Shaping a nanobody against an arginine phosphatase

The target was a low molecular weight protein arginine phosphatase from Candidatus Methanollivieraceae. Its site combined a helical patch, where leucines lay among charged residues, with neighbouring loops.

Target sequence: MPKSNHKKYKSILIVCSANTCRSPMAEAMLKKMIPDGIEIRSAGVSSIARNGGLMSLDARLALDDDEFYDEFFENFRTTSLRWHRDLIEQSDLILSMTREQKDKVLEFEEAKEKEVFTLKEFVRDDGSYKSSIFEDDISDPFGEDDSSYLRCREEIERCLKKVMEDVT

Starting nanobody: QVQLQESGGGLVQAGGSLRLSCAASGRTDDGAFLAWFRQTPGKEREFVAAIRWSSDKTLYADSVKGRLTISRGNAKNTVSLQMNVLKPDDTAVYYCAAIFSGADYQYAYWGQGTQVTVSS

A model of the two together, with the target as the first chain:
Amino acid sequence: MPKSNHKKYKSILIVCSANTCRSPMAEAMLKKMIPDGIEIRSAGVSSIARNGGLMSLDARLALDDDEFYDEFFENFRTTSLRWHRDLIEQSDLILSMTREQKDKVLEFEEAKEKEVFTLKEFVRDDGSYKSSIFEDDISDPFGEDDSSYLRCREEIERCLKKVMEDVT
Amino acid sequence: QVQLQESGGGLVQAGGSLRLSCAASGRTDDGAFLAWFRQTPGKEREFVAAIRWSSDKTLYADSVKGRLTISRGNAKNTVSLQMNVLKPDDTAVYYCAAIFSGADYQYAYWGQGTQVTVSS
């Protein structure tokens, strides 16, 4: 029997700036947690996001040495949201890494009436939502060392475990 | 700017071995990857292996795991690709790349490439 308080989502779009690091890691991890039943995709909302790029080596290195992630890495290509607004239309839930990215998604007409949250906002208690500018952000590890990428991966993973519980 | 020069390509029988080398000159950031890609005519460049300069952590494509090994070379600012149990499918031009932390591989610095041909 379905739980009465679980939301039914068929499709989740995960958004970061360039779609090379944070959102690909999140897509890969969530796909591993939820192997079927929900369409999971990612895209970049920044003007620098492009189609057909590779996931960063830094991001791949931050994920486990695992055949699932190897296959994901080999097949993954970046997507620019501005050129693929159909992704917004096709999605039931949109999760960004930062509040700035959330605000950029909400600028699209296709996002009108869509459920758009930051990842941290989505997994926080509903009645306690109050953020400073940075409490709801998963920071960009770009240009930092391996430990920063690993901490970013771990922070995303903790949030995604709650996402999985909420949507399944 | 980084200049990259590959060497060590050639013709080898299936099951054989080659060792490729890549020398980097210019700025070598600790956070960079040095990587090997390969390309056959009419196809996109394919990731083969990478080593993070600061940590010696490595990544490999599934198709080469257990057969190819990336490591630091003996000379300063060099990387090697030891290629064992070579297959005809490994025939390609092999490119060395320097990829700065977080960068897309399209913004990599590339060498000129070295041909590896594996005969059956």
């Amino acid at each position: 029997m379905p739980k009465s308080n679980h939301k039914k989502y068929k499709s989740i779009l995960i958004v970061c700036s360039a779609n090379t690091c944070r959102s690909p890691m999140a897509e890969a991890m969530l796909k591993k947690m939820i192997p079927d039943g929900i369409e999971i995709r990612s895209a970049g909302v920044s003007s620098i996001a492009r189609n057909g790029g590779l996931m960063s080596l830094d991001a791949r290195l931050a994920l486990d040495d695992d055949e699932f992630y190897d296959e994901f890495f080999e097949n993954f290509r970046t997507t620019s949201l501005r050129w693929h607004r159909d992704l917004i239309e096709q999605s039931d839930l949109i999760l960004s890494m930062t509040r700035e990215q959330k605000d950029k998604v909400l600028e699209f007409e296709e996002a009108k009436e869509k459920e758009v949250f930051t990842l941290k906002e989505f997994v926080r208690d509903d009645g306690s939502y109050k953020s400073s500018i940075f409490e709801d952000d998963i920071s960009d590890p770009f240009g930092e060392d391996d430990s920063s990428y690993l901490r970013c991966r771990e922070e995303i993973e903790r949030c995604l475990k709650k996402v999985m519980e909420d949507v399944t | 700017q980084v200049q990259l020069q590959e060497s060590g390509g050639g013709l080898v029988q299936a099951g054989g071995s080659l060792r490729l080398s890549c020398a980097a000159s210019g700025r070598t950031d600790d956070g960079a990857f040095l990587a090997w890609f390969r390309q056959t005519p009419g196809k996109e460049r394919e990731f083969v292996a990478a080593i993070r300069w600061s940590s010696d952590k490595t990544l490999y494509a599934d198709s080469v795991k257990g057969r190819l090994t990336i490591s630091r070379g003996n000379a300063k600012n060099t990387v090697s690709l030891q290629m064992n149990v070579l297959k005809p499918d490994d025939t390609a031009v092999y490119y060395c790349a320097a990829i700065f932390s977080g960068a897309d591989y399209q913004y990599a610095y590339w060498g000129q490439g070295t041909q590896v041909t594996v005969s059956s």

Every structure and outcome here was computed, and none was measured. Numbering runs sequentially along each chain, with no antibody scheme, and substitutions always refer to the binder.

1. We began with A50S/S54F/Q106H. In CDR2, A50 grazed target L57 and S54 had no steady partner, while Q106 in CDR3 hydrogen-bonded to target R50 and lay against it. With these substitutions, predicted binding got much worse. No reliable pose emerged, so the contacts could not tell us why.

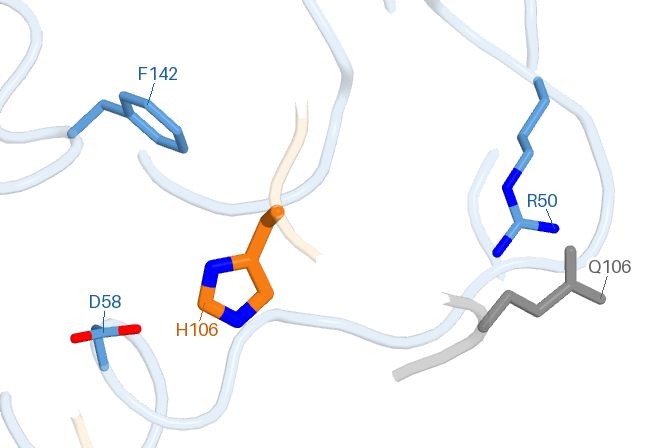
Q106H is overlaid on the earlier pose near target R50, D58 and F142, with the old side chain gray, the new one orange and target residues blue. In every panel, a dashed line is a polar contact in that particular model; the text follows the consensus of the predictions, so the two can differ.

2. Next came R52F/T58R/L59Y, all in CDR2. R52 formed salt bridges with target D58 and D146 and touched L61, T58 brushed L61, and L59 rested on target L57, R60 and L61. The model suggested that affinity ended up far lower than before. It found no convincing pose, plausibly because phenylalanine could not pair with the two aspartates, though all three substitutions were suspects.

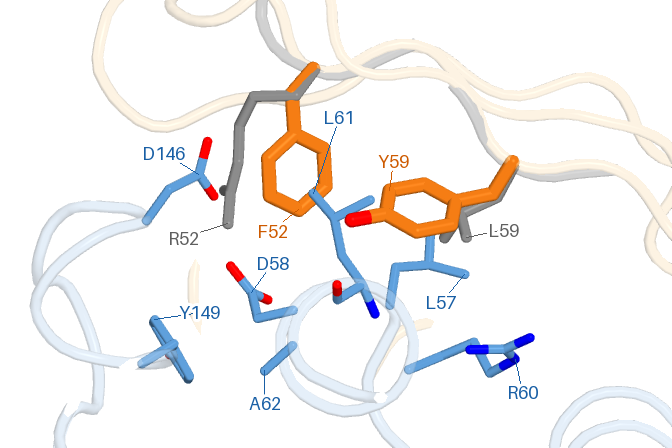
R52F and L59Y are overlaid on the earlier pose near target L57, D58, L61 and D146.

3. R52K/S55P/T58S changed the same bridging arginine, along with S55, which skimmed target D146, and T58, at the edge of target L61. As far as predicted binding went, the set was detrimental. K52 kept both salt bridges but left L61, P55 leaned on D146, and S58 had no steady contact. Some packing appeared elsewhere, while binder S101 lost a hydrogen bond to the backbone of target E144. No single cause stood out.

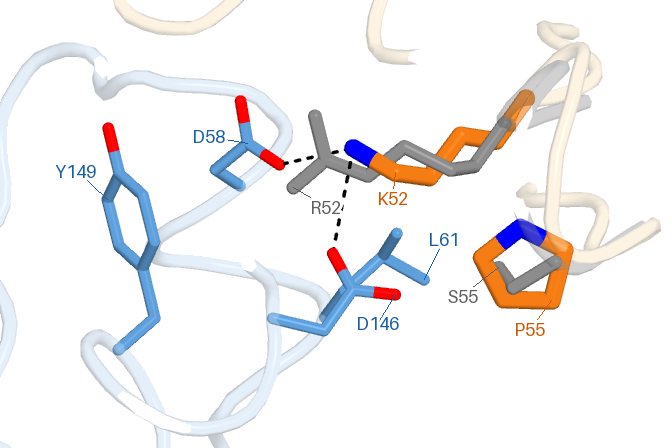
R52K and S55P are shown with target D58, L61 and D146.

4. We turned to CDR3 with I99V/D104E/Y105I. I99 only grazed target L57, D104 paired with target R50, and Y105 lay on target L54. This variant's predicted affinity rose above that of the start, and it became the working design. The pose shifted: V99 settled on target L57, I105 met I48, and E104 reached S17 and D140 and formed a salt bridge with R22. Binder E44 and K57 gained bridges to target R77 and D146. The new seating may have outweighed two lost hydrogen bonds and the like charge of D140.

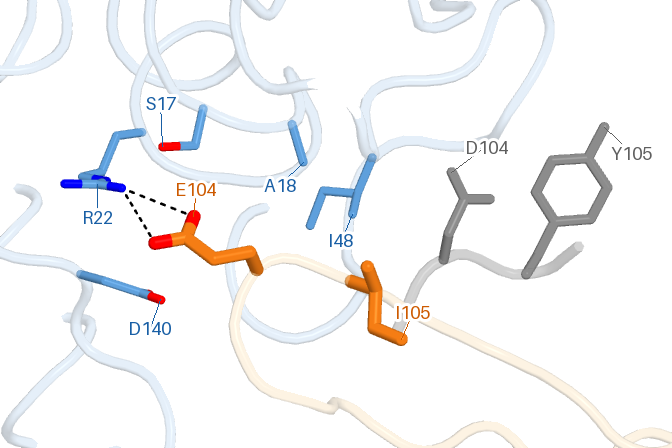
D104E and Y105I are shown near target S17, R22, I48 and D140, with the old binder overlaid on the new pose.

5. In S55N/L59Y/G102W, S55 had been just within reach of target D146, L59 had covered target R60 and L61, and G102 in CDR3 had brushed target F142. Here, modelled binding got much worse. There was no dependable pose to inspect, but two bulky rings may have crowded the interface.

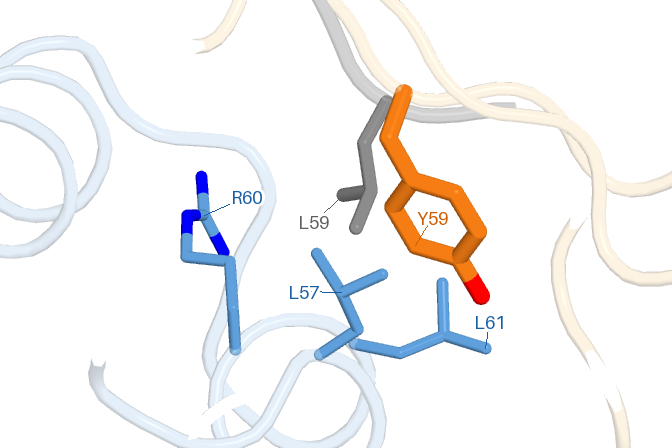
L59Y is overlaid on the earlier pose beside target L57, R60 and L61.

6. V99I/S101N/E104V altered three CDR3 contacts: V99 on target L57, S101 hydrogen-bonded to target D58 and resting on F142, and E104 among target S17, R22 and D140. The model put affinity below that of the working design. I99 scarcely reached L57, N101 had no steady partner, and V104 only skimmed F142. Neighbouring binder residues also lost contacts, suggesting a loosened loop.

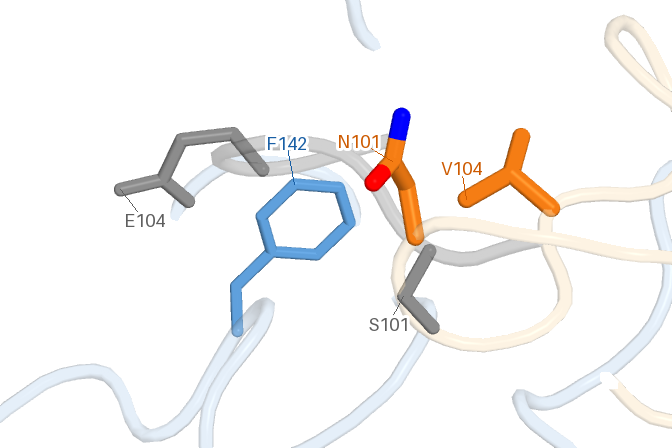
S101N and E104V are shown near target F142, with the old binder overlaid on the new pose.

7. V99I/S101L/E104K revisited those three residues and their partners, chiefly target L57, D58 and R22. For predicted binding, the combination was strongly detrimental. I99, L101 and K104 packed on target L57, F142 and I48 respectively, but the polar contacts at 101 and 104 were gone. Packing apparently could not compensate, and lysine may have been unwelcome near target R22.

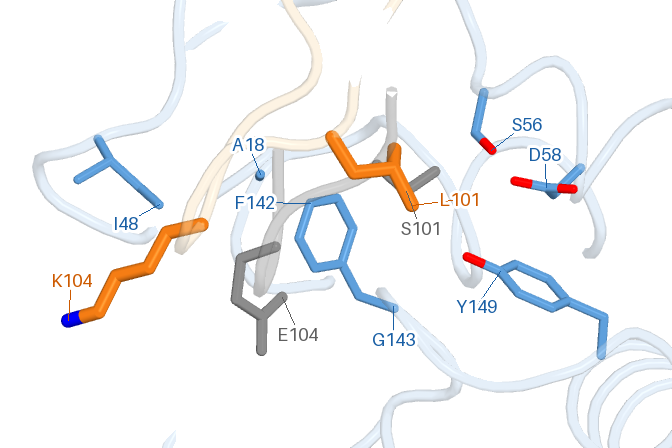
S101L and E104K are shown with target I48, D58 and F142.

8. Then came F33V/R52T/G102D. F33 in CDR1 spanned target L57, D58 and L61, R52 bridged target D58 and D146, and G102 sat lightly against target F142. The variant's affinity probably sank far below that of the working design. No trustworthy pose was found. Removing both a broad aromatic contact and the charge between the aspartates could explain that.

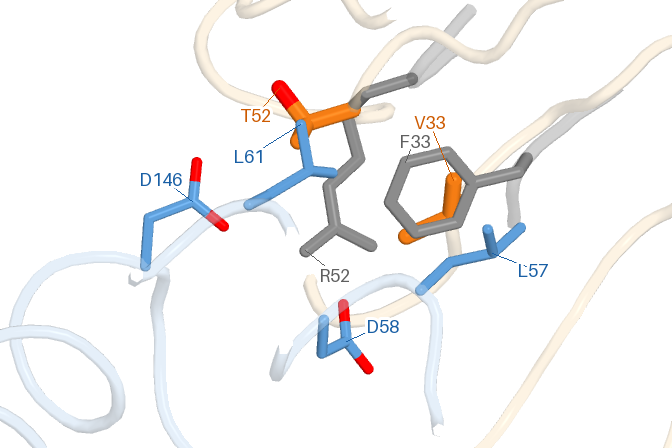
F33V and R52T are shown with target L57, D58, L61 and D146.

9. S101V/G102Y/Q106S stayed in CDR3. S101 bonded to target D58, it and G102 met target F142, and Q106 lay on target S56, hydrogen-bonding to the backbone of M55 and L57. With this trio, predicted binding got worse. V101 kept F142, Y102 hardly engaged it, and S106 only brushed S56. Valine has no hydroxyl and serine lacks glutamine's reach, so lost hydrogen bonds were a likely cost.

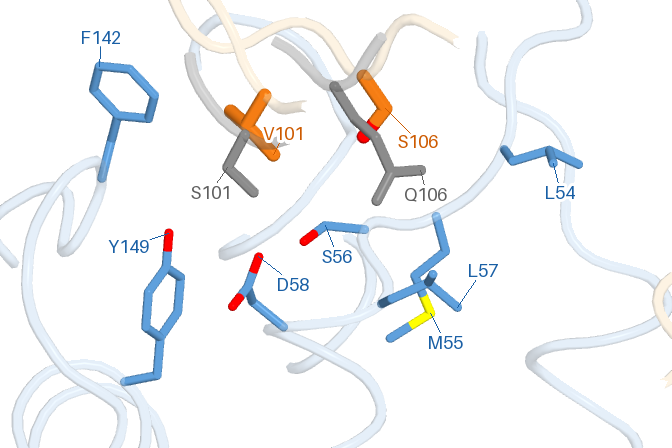
S101V and Q106S are shown with target M55, S56, L57, D58 and F142.

10. A50D/L59W/E104L replaced A50, now packed on target L57, L59, on target R60 and L61, and E104, the partner of target R22. The model suggested much lower affinity than before and gave no credible pose. A charge against leucine, an oversized ring or the missing glutamate could each have contributed.

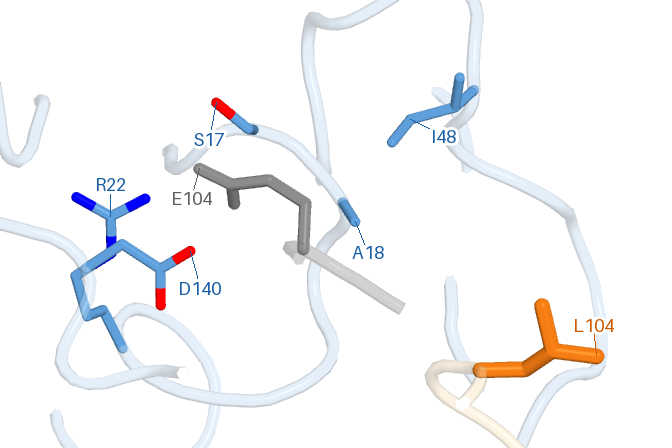
E104L is overlaid on the earlier pose near target S17, R22 and D140.

11. R52K came alone, changing the arginine that bridged target D58 and D146. As far as modelled binding went, it was beneficial, and it joined the working design. K52 held both bridges and added packing on target L61, perhaps because the slimmer lysine fitted this pose better. Round 3 had carried the same substitution, so its loss probably reflected the companion changes or the earlier pose.

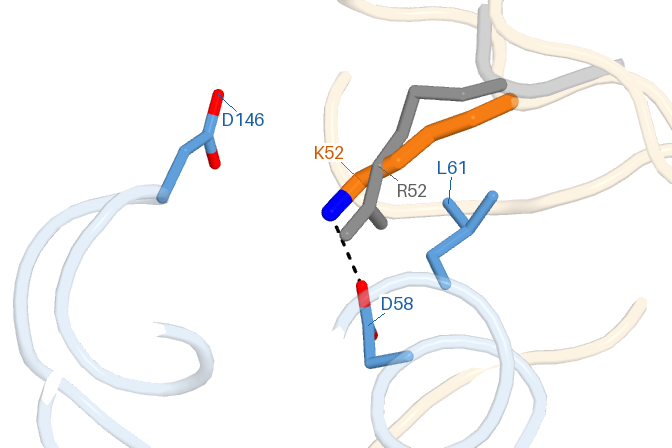
R52K is shown with target D58, L61 and D146.

12. S101E was also a single substitution, at the serine touching target D58 and F142. The variant's affinity probably fell below that of the working design. E101 made hydrogen bonds to target S56 and the backbone of L57 and D58, but it placed a negative charge beside D58. Binder K52 and E104 also lost contacts. Repulsion and disturbed neighbours seemed to outweigh the added bonds.

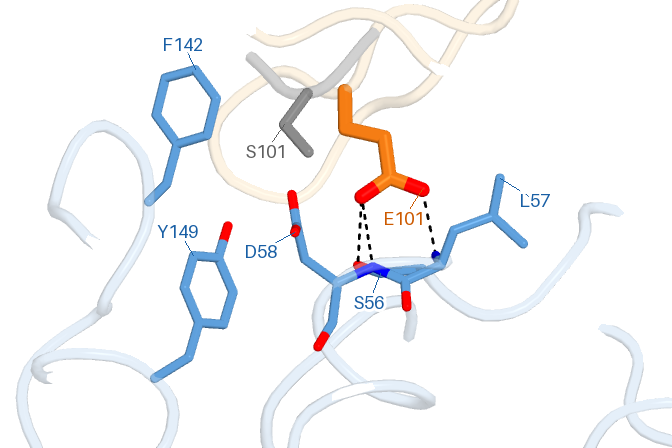
S101E is shown with target S56, L57, D58 and F142.

13. G31I/K57R/A108Y involved all three CDRs. G31 grazed target D58, K57 rested on target L61, and A108 had no steady partner. Here, predicted binding got better, and all three entered the working design. I31 made no lasting contact, but R57 packed on L61, hydrogen-bonded to its backbone and bridged target D146, while Y108 covered target L54. These additions plausibly drove the gain, though their shares were unknown, and it came despite binder S101 losing its bond to D58.

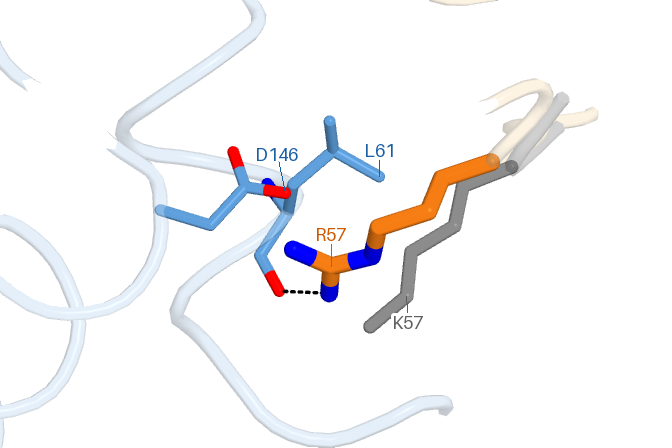
K57R is shown with target L61 and D146.

14. In A50V/S55R/G102D, A50 had sat on target L57, while S55 and G102 had skimmed target D146 and F142. The model left affinity lower than before. V50 stayed on L57, R55 bridged D146, D102 remained marginal, and binder E104 regained target R22. However, binder L59 slipped off target L57 and L61 toward F73, so the extra salt bridges may not have repaid the disrupted packing.

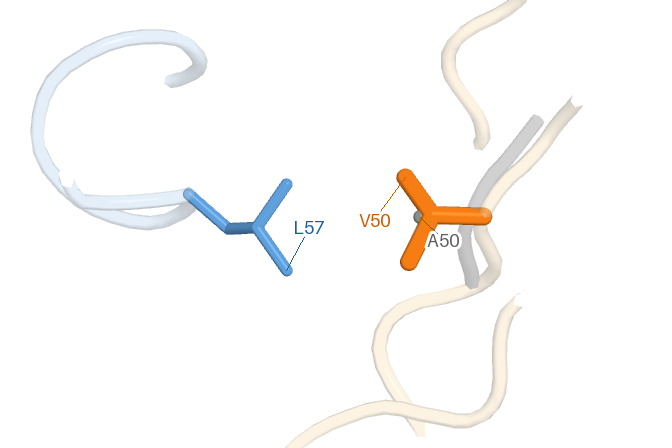
A50V is shown beside target L57.

15. S101I/A103S/Y108S changed S101, packed on target F142, A103, which brushed it, and Y108, on target L54. For predicted binding, this was detrimental. I101 only grazed target G143, S103 stayed marginal, and S108 lost L54. Binder E104 also lost hydrogen bonds to target S17 and T20, suggesting that CDR3 had fewer anchors.

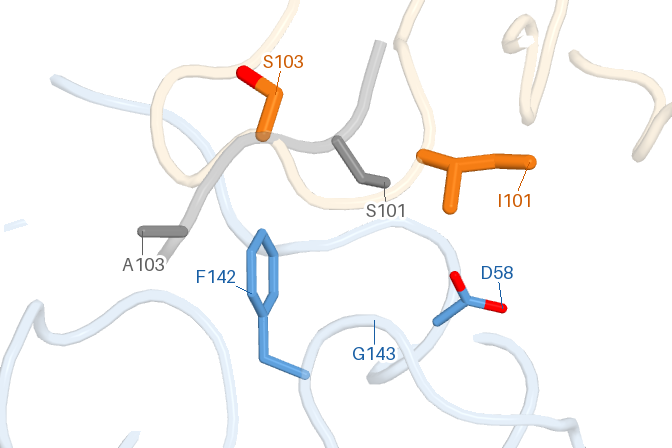
S101I and A103S are shown with target D58, F142 and G143.

The best design was the one from round 13, carrying G31I/R52K/K57R/I99V/D104E/Y105I/A108Y. It had a confidently modelled interface and was predicted to bind far better than the start.

Final nanobody: QVQLQESGGGLVQAGGSLRLSCAASGRTDDIAFLAWFRQTPGKEREFVAAIKWSSDRTLYADSVKGRLTISRGNAKNTVSLQMNVLKPDDTAVYYCAAVFSGAEIQYYYWGQGTQVTVSS

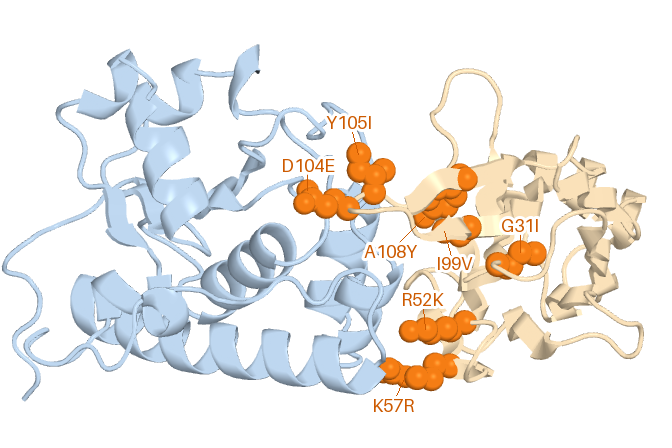
The final complex is shown with the target pale blue, the binder pale orange and side chains that differ from the start as orange spheres.

So what did this target want? The predictions favored a hydrophobic cover for its L57 and L61, supplied by binder F33, F47, A50, L59 and V99, with F37 and Y108 on target L54. They favored positive side chains facing target D58 and D146: lysine at binder 52 and, with less direct support, arginine at 57. In the framework, binder E44 paired with target R77, and K65 with target D65 and D70. In CDR3, they favored a small serine at 101 against target F142, with glutamate at 104 and glutamine at 106 for hydrogen bonding.

The clearest thing to avoid was a glutamate at 101, beside target D58. Variants with a large aromatic at 59, no positive charge at 52 or a replacement for E104 also fared poorly in the model, although each carried other substitutions, which made those warnings less certain.